The target is a type II toxin-antitoxin system PemK/MazF family toxin from Phascolarctobacterium.

Target sequence: MVIKKWQIYTLNLNPVIGSEQSGTRPAIVVSSNSVNHLHQVTILPITSVKTVNPTIYPNEVYLPKEASHLSKDSIVLAHQIRTIDKRRLMTFVGTLTDEKLTAQITEAIAYQLGE

Starting antibody Fv, numbered sequentially along each chain: VH: QVQLTESGPGLVAPSQSLSITCTVSGFPLTMYNIHWVRQPPGKGLEWLVVIKNSGRKIYNSALKSRLSISKDNSKSQVFLKMNSLQTDDTAMYYCARHKLLGYWGQGTTLTVSS VL: DIELTQSPATLSVTPGDSVSLSCRASQSIKFFLHWYQQKSHESPRLLIKYADDLLSGIPSRFSGSGSGTDFTLSINSVETEDFGMYFCQQSKSGRLTFGGGTKLEIK

A model of the two together, with the target as the first chain:
């Protein structure tokens, strides 16, 4: 399977340490397609919205279920950016095509990295 | 609750320097960018500068030779300095939080006059 | 730097009228255009982000449209609390710029 930027997959993030995002959950591919043909990709984990009016920090992005093809409104976690072996990827969920959301995710990554 | 409060000298003579402070509460400066924006009486908004959470700075290109910005994260304060003041620097000066400017202070008036 | 030109400078209307405010950019800013309201003696308030995304708590009579260089803020059935100044602002560049503003006033 060819892995592309902005695709959402379920994956297993374990093992982890401390406050690292863990478990089986969705994640979005944010690495460039020019490198996605290699053995590794870079992803941001996605977590479901837990409260009615969540605080969205500058290194996070609110992701409506309609844009993600996920069952719930969610939050993309740029502070949990991780490069993983493609063998961690499980089920393809969908592709994020909304340019305003992809721009916000790019801005959240830049924020996390101090750019 | 998020609050931003500007404080400054009010009145300054031409050719002198402005120093104004933005004091923030309800969030850490290590997590957010702070912008300065000014508004001359009866006129529009002019963006001046941002200091990012990382400390990186981006200045209005027309004013960059006269502006400097710094912050003290432990005091929750952002400091703006502008040199060589002229009468057309008379304005309300605001600080605002983050790239979409969702939170603003009340502003502090600067008058540049003899 | 990217210039934003707002028109008209002033709109005089009666409550209940519908209005459109224009913002035009000197070069394409895609959807990186945001709208603010400023009432007398108040700080600006963000209304719309990314051309058409209405912020929570803003009345549904406000809407935004456009992309590239040509943007519109629409108010359907203006209410008395809507009078004031409206500014557009771009974030395509790391150096932000504002339009000159449109004053919405009672006829």
């Amino acid at each position: 399977m060819v892995i592309k930027k902005w695709q959402i997959y379920t994956l297993n993030l374990n093992p982890v340490i401390g406050s690292e995002q863990s478990g089986t959950r969705p994640a979005i591919v944010v690495s460039s397609n020019s490198v996605n043909h290699l053995h590794q990709v870079t992803i941001l984990p996605i977590t479901s919205v837990k409260t009615v009016n969540p605080t969205i920090y500058p290194n996070e992005v609110y992701l409506p279920k309609e844009a993600s093809h996920l069952s719930k409104d969610s939050i993309v976690l740029a502070h949990q950016i991780r490069t993983i072996d493609k063998r961690r990827l499980m089920t393809f969920v969908g592709t994020l095509t909304d340019e305003k959301l992809t721009a916000q995710i790019t801005e959240a990554i830049a924020y996390q990295l101090g750019e | 609750q998020v609050q931003l409060t500007e404080s400054g000298p009010g009145l300054v003579a031409p050719s002198q320097s402005l120093s104004i402070t933005c004091t923030v509460s309800g969030f850490p400066l290590t997590m957010y960018n702070i912008h300065w924006v000014r508004q001359p009486p009866g006129k529009g908004l002019e963006w001046l500068v941002v200091i990012k959470n990382s400390g990186r700075k981006i200045y209005n290109s027309a004013l960059k030779s006269r502006l400097s910005i710094s912050k003290d994260n432990s005091k929750s304060q952002v400091f703006l300095k502008m040199n060589s003041l002229q009468t057309d620097d008379t304005a309300m000066y605001y600080c605002a939080r983050h790239k979409l400017l969702g939170y603003w202070g009340q502003g502090t008036t600067l008058t540049v006059s003899s | 730097d990217i210039e934003l030109t707002q028109s008209p400078a002033t709109l005089s209307v009666t409550p209940g009228d519908s209005v459109s405010l224009s913002c035009r950019a000197s070069q394409s800013i895609k959807f990186f255009l945001h709208w603010y309201q400023q009432k007398s003696h108040e700080s600006p308030r963000l209304l719309i982000k990314y051309a058409d995304d209405l912020l929570s708590g803003i009345p549904s009579r406000f809407s935004g449209s456009g992309s590239g260089t040509d943007f519109t803020l629409s108010i359907n059935s203006v209410e008395t609390e809507d009078f004031g100044m409206y500014f557009c602002q771009q974030s395509k560049s790391g150096r932000l710029t504002f339009g000159g503003g449109t004053k919405l006033e009672i006829k």

All structures and binding outcomes here come from computation, and none has been measured.

## Mutant 1

In the starting design, heavy-chain S54 grazes target G114, light-chain F31 packs on target E99, K100 and A103, and light-chain Y50 lies against target K100 and Q104 while hydrogen-bonding to E107. What does heavy-chain S54T + light-chain F31L + light-chain Y50H do?

Predicted binding is greatly reduced, and the start remains the working design. No reliable binding pose emerges. Shrinking two aromatic side chains may remove too much support from the target helix.

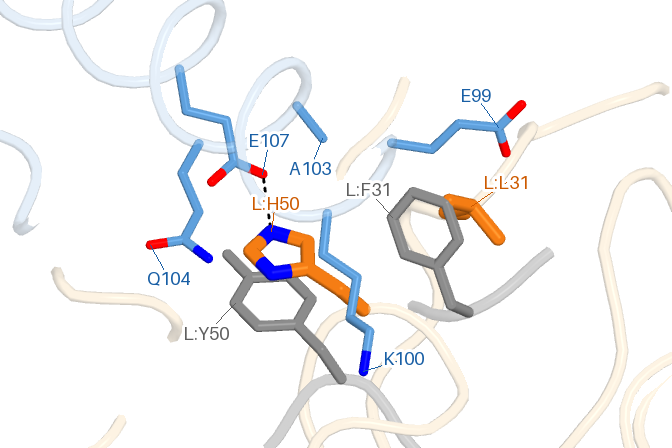
Light-chain Y50H and F31L beside target E99, K100, A103, Q104 and E107, with old side chains gray, new ones orange and target residues blue. Dashes in these pictures mark polar contacts in a single prediction; the text counts only contacts that most of the models share.

## Mutant 2

Heavy-chain M31 packs on target Y57, and its backbone hydrogen-bonds to target Y111. Heavy-chain N53 packs on and hydrogen-bonds to Y111, while heavy-chain K99 forms a salt bridge with target E107. How does heavy-chain M31Y + N53L + K99E fare?

It is predicted to bind far worse and is dropped. Y31 keeps the methionine's contacts, but L53 loses the hydrogen bond and E99 only brushes target Y111. Putting an acid where lysine paired with an acid probably adds repulsion.

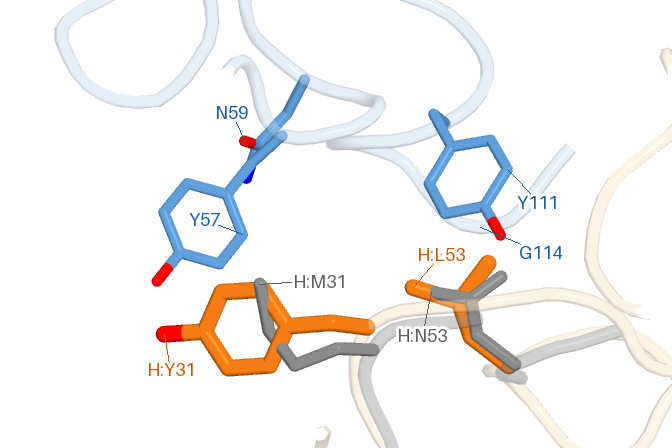
Heavy-chain M31Y and N53L with target Y57, N59, Y111 and G114.

## Mutant 3

Heavy-chain Y32 rests on target P58 and makes a backbone hydrogen bond to target Y111. Heavy-chain R56 bonds to the backbone of target E115, and light-chain K30 has no steady partner. What follows from heavy-chain Y32S + heavy-chain R56K + light-chain K30N?

The mutant underperforms badly in silico. S32 and K56 barely reach target Y111 and E115 respectively, and N30 remains unengaged. Heavy-chain S54 gains a bond to the target G114 backbone, but heavy-chain M31 loses its packing and N53 its hydrogen bond. Removing the tyrosine ring may unsettle neighboring contacts.

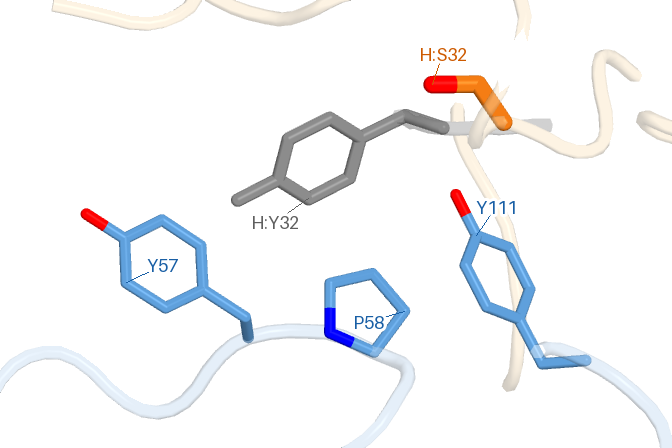
Heavy-chain Y32S with target Y57, P58 and Y111.

## Mutant 4

Heavy-chain M31 contacts target Y57 and Y111, light-chain F31 covers target E99, K100 and A103, and light-chain D52 forms a salt bridge with target K100. What is the effect of heavy-chain M31D + light-chain F31V + light-chain D52Q?

The predicted effect is strongly negative, so nothing carries forward. The complex cannot be modelled with confidence. Smaller packing side chains on both antibody chains, along with the lost charge pair, could explain this.

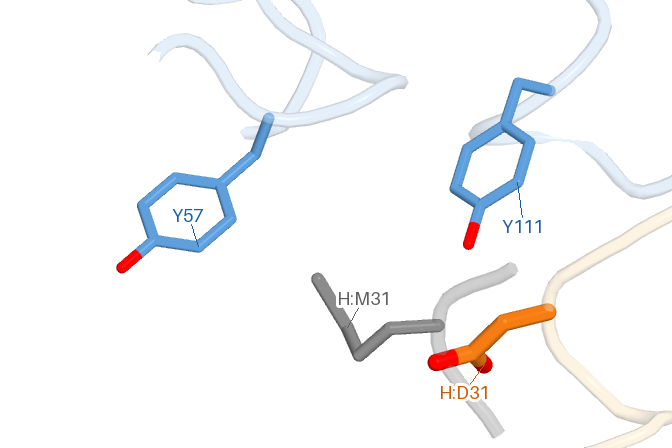
Heavy-chain M31D with target Y57 and Y111.

## Mutant 5

Heavy-chain T30 skims target Y111, heavy-chain Y32 contacts target P58 and Y111, and light-chain Y50 engages target K100, Q104 and E107. Where does heavy-chain T30D + heavy-chain Y32G + light-chain Y50E rank?

It is far inferior by the score, and the working design stands. No dependable pose is found. Two packing rings disappear, and the new glutamate may be repelled by target E107.

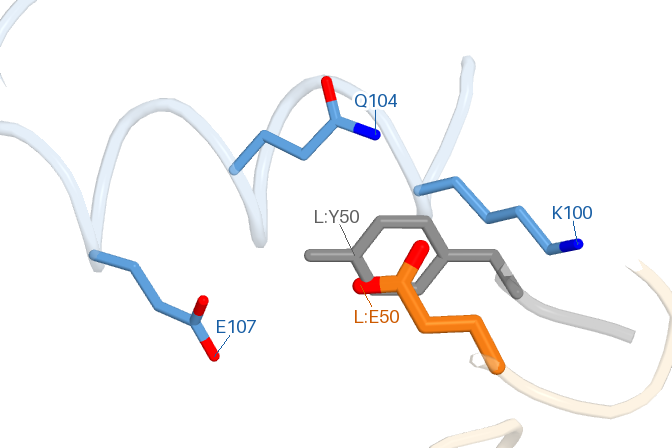
Light-chain Y50E with target K100, Q104 and E107.

## Mutant 6

Heavy-chain Y32 sits on target P58 with a backbone bond to Y111, heavy-chain N33 lightly touches target Y111, and light-chain D52 pairs with target K100. What happens with heavy-chain Y32P + heavy-chain N33F + light-chain D52V?

Predicted binding is sharply reduced, and the mutant is set aside. Its placement on the target is uncertain. Proline may distort the CDR-H1 loop, and valine offers the target lysine no polar partner.

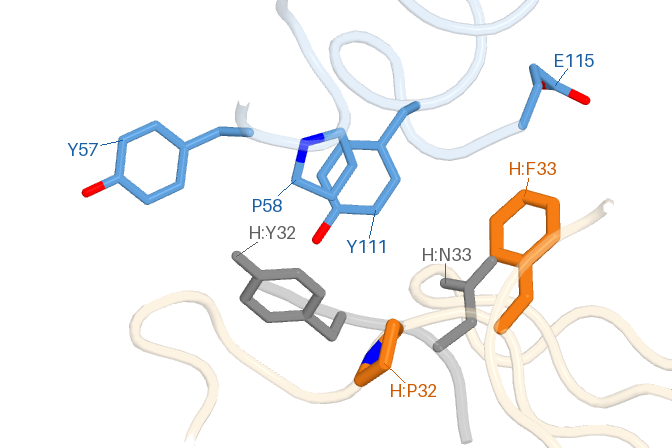
Heavy-chain Y32P and N33F with target Y57, P58, Y111 and E115.

## Mutant 7

Heavy-chain S54 brushes target G114, heavy-chain K99 pairs with target E107, and light-chain F31 spans target E99, K100 and A103. How does heavy-chain S54N + heavy-chain K99Y + light-chain F31L compare?

It is predicted to bind much worse than the working design. N54 still brushes G114, Y99 trades the salt bridge for a hydrogen bond, and L31 packs only on target E99. Heavy-chain R56 gains a bond to the target G114 backbone, while heavy-chain Y32 loses its bond to target Y111. Leucine seems unable to cover as much helix as phenylalanine.

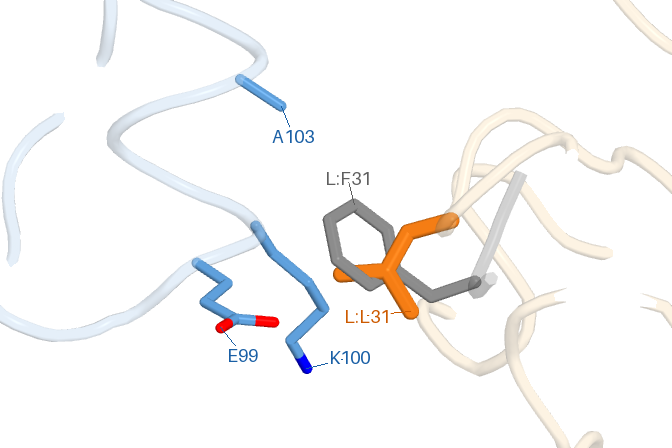
Light-chain F31L with target E99, K100 and A103.

## Mutant 8

Heavy-chain Y32 contacts target P58 and Y111, light-chain Y50 contacts target K100, Q104 and E107, and light-chain D52 pairs with K100. What comes of heavy-chain Y32W + light-chain Y50R + light-chain D52E?

It underperforms in silico and is not kept. W32 and E52 preserve their predecessors' contacts. R50 packs on target Q104 and makes a backbone hydrogen bond with K100, but loses E107. Heavy-chain N53 also loses its hydrogen bond, and heavy-chain H98 its packing on target P58. These scattered losses may add up.

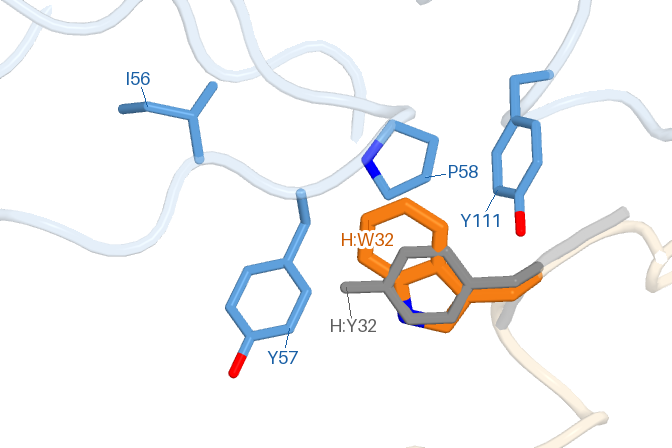
Heavy-chain Y32W with target I56, Y57, P58 and Y111.

## Mutant 9

Heavy-chain N53 packs on and hydrogen-bonds to target Y111, heavy-chain G102 has no steady contact, and light-chain D52 pairs with target K100. What does heavy-chain N53H + heavy-chain G102E + light-chain D52S do?

Predicted binding is improved, and this becomes the working design. H53 packs on Y111 and hydrogen-bonds to its backbone, S52 hydrogen-bonds to K100, and E102 stays unengaged. Heavy-chain Y32 loses its backbone bond to Y111. Histidine may suit this spot by combining a flat ring with polar atoms, though no substitution can be credited alone.

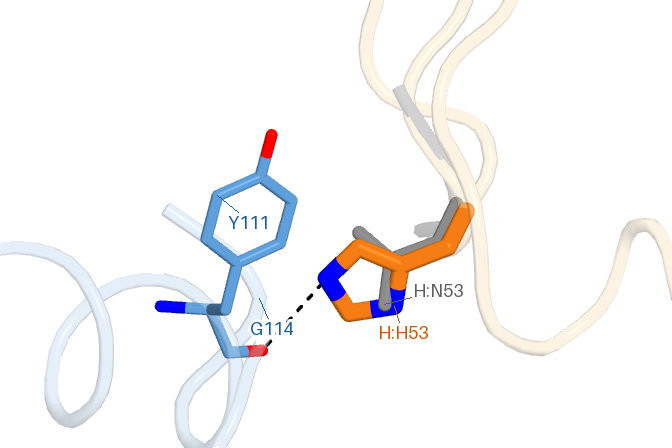
Heavy-chain N53H with target Y111 and G114.

## Mutant 10

In the new working design, heavy-chain N33 and S54 graze target Y111 and G114 respectively, and light-chain F31 packs on target E99, K100 and A103. How does heavy-chain N33I + heavy-chain S54R + light-chain F31L fare?

It is far inferior by the score and is discarded. No trustworthy pose results. Losing the phenylalanine is again a plausible cause, although the larger heavy-chain residues could also crowd the site.

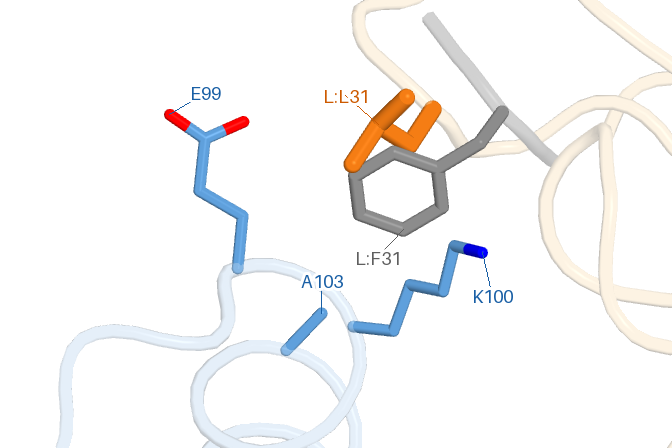
Light-chain F31L with target E99, K100 and A103.

## Mutant 11

Heavy-chain S54 skims target G114, and light-chain F32 packs on target A103. Light-chain Y50 packs on target K100 and Q104, with a backbone bond to K100 and a hydrogen bond to E107. What follows from heavy-chain S54N + light-chain F32L + light-chain Y50R?

The predicted effect is negative, so the working design stays. N54 still skims G114, L32 leaves A103 and barely meets E107, and R50 keeps everything except the E107 bond. Heavy-chain R56 gains a bond to the target G114 backbone. The helix may favor flat rings over these replacements.

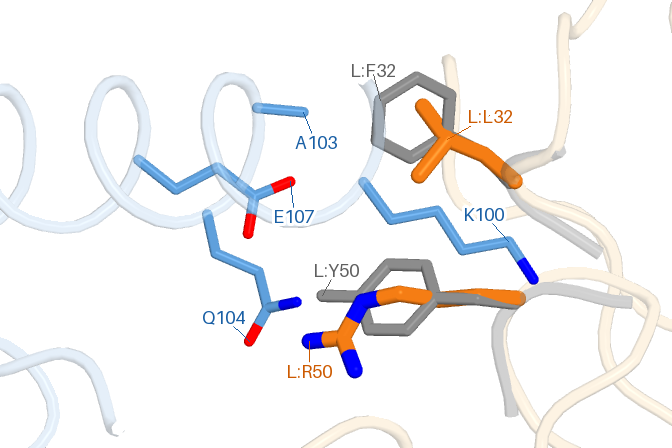
Light-chain Y50R and F32L with target K100, A103, Q104 and E107.

## Mutant 12

Heavy-chain M31 and Y32 pack on target Y57 and P58 respectively, and heavy-chain K52 lies against target E115 and bonds to its backbone. Where does heavy-chain M31P + Y32V + K52R rank?

It is predicted to bind far worse and goes no further. R52 preserves the lysine's contacts, P31 makes a backbone bond with target Y111, and V32 only grazes Y111. The likely cost is that neither short side chain packs on the target's Y57–P58 loop.

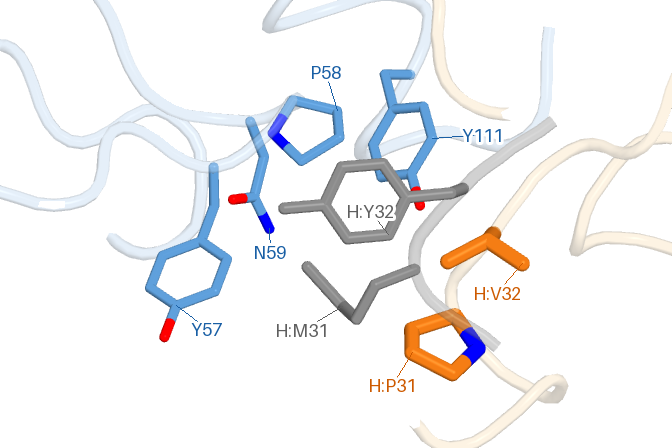
Heavy-chain M31P and Y32V with target Y57, P58, N59 and Y111.

## Mutant 13

Heavy-chain H98 now has no steady contact, light-chain F32 packs on target A103, and light-chain S52 hydrogen-bonds to target K100. What is the effect of heavy-chain H98L + light-chain F32Y + light-chain S52T?

Predicted binding is essentially unchanged, and the substitutions are not adopted. L98 remains unengaged, Y32 packs on A103, and T52 bonds to K100. Retaining the ring and the hydroxyl probably preserves the interface.

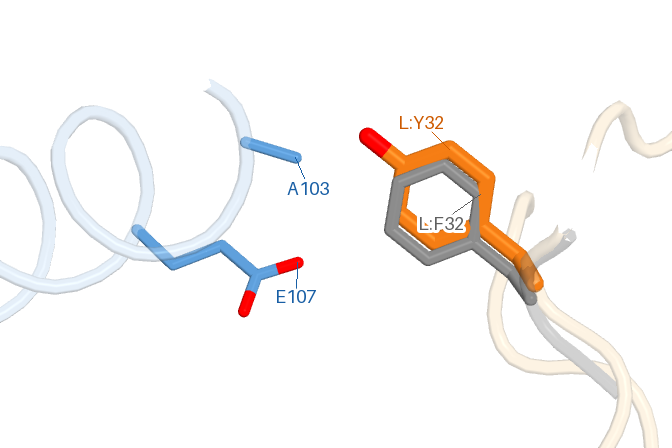
Light-chain F32Y with target A103 and E107.

## Mutant 14

Heavy-chain T30 has no steady partner, heavy-chain S54 barely meets target G114, and light-chain F32 rests on target A103. What happens with heavy-chain T30A + heavy-chain S54T + light-chain F32Y?

The mutant outperforms the working design in silico and replaces it. A30 stays unengaged, T54 packs on G114, and Y32 only brushes A103 and E107. Heavy-chain R56 loses a salt bridge with target E115. Threonine's extra methyl may fill space beside the glycine, but S54T was also in mutant 1, and these mixed contact changes do not fully explain the gain.

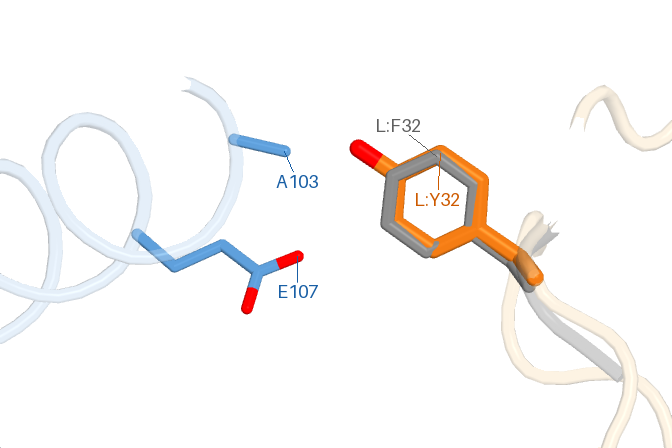
Light-chain F32Y with target A103 and E107.

## Mutant 15

Heavy-chain N33 grazes target Y111. Light-chain Y50 packs on target K100 and Q104 with a backbone bond to K100, and light-chain D53 packs on K100 and forms a salt bridge with it. How does heavy-chain N33Y + light-chain Y50K + light-chain D53G compare?

Predicted binding is reduced, leaving the working design in place. Y33 packs on Y111, and heavy-chain M31 and K99 gain packing on target Y57 and P58 respectively. However, K50 loses Q104 and G53 has no steady contact. Removing an acid and adding a lysine beside target K100 probably outweighs the added packing.

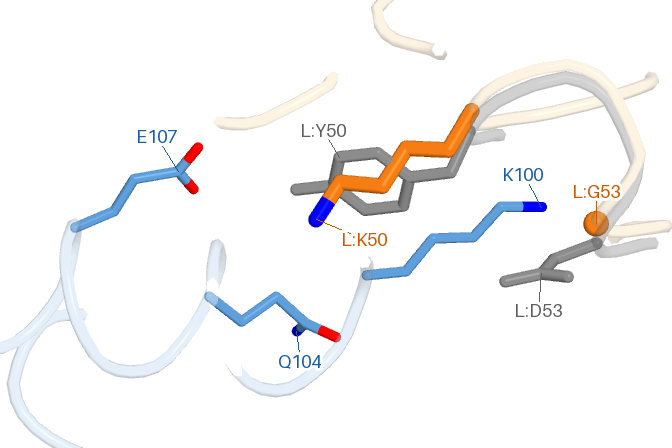
Light-chain Y50K and D53G with target K100, Q104 and E107.

## The design and its target

The best design overall is mutant 14, which carries heavy-chain T30A + N53H + S54T + G102E and light-chain F32Y + D52S. It is predicted to bind better than the start, with moderate confidence in its modelled interface.

Final sequence: VH: QVQLTESGPGLVAPSQSLSITCTVSGFPLAMYNIHWVRQPPGKGLEWLVVIKHTGRKIYNSALKSRLSISKDNSKSQVFLKMNSLQTDDTAMYYCARHKLLEYWGQGTTLTVSS VL: DIELTQSPATLSVTPGDSVSLSCRASQSIKFYLHWYQQKSHESPRLLIKYASDLLSGIPSRFSGSGSGTDFTLSINSVETEDFGMYFCQQSKSGRLTFGGGTKLEIK

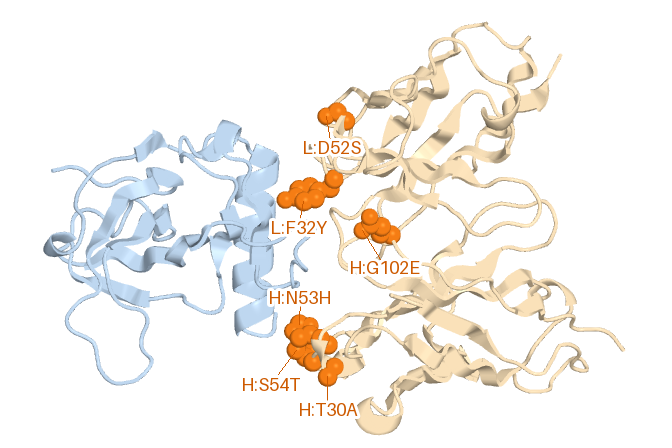
The whole final complex, with the target pale blue, the binder pale orange and side chains that differ from the start as orange spheres.

Because substitutions always came in groups, preferences at single positions are inferences. On the target helix spanning E99 to Q104, the predictions favor the aromatic light-chain F31 and Y50, as every mutant replacing either scored lower. Beside target K100 they favor an acid at light-chain 53 and a small hydrogen-bonding residue, serine or perhaps threonine, at light-chain 52.

On the heavy chain, they favor tyrosine at 32 against target P58, methionine at 31 with its backbone bond to target Y111, a polar ring at 53 against Y111, and threonine at 54 beside target G114.

The predictions disfavor shrinking the interface rings, putting proline at heavy-chain 31 or 32, enlarging heavy-chain N33, and placing acids near target E107 or extra positive charge near target K100.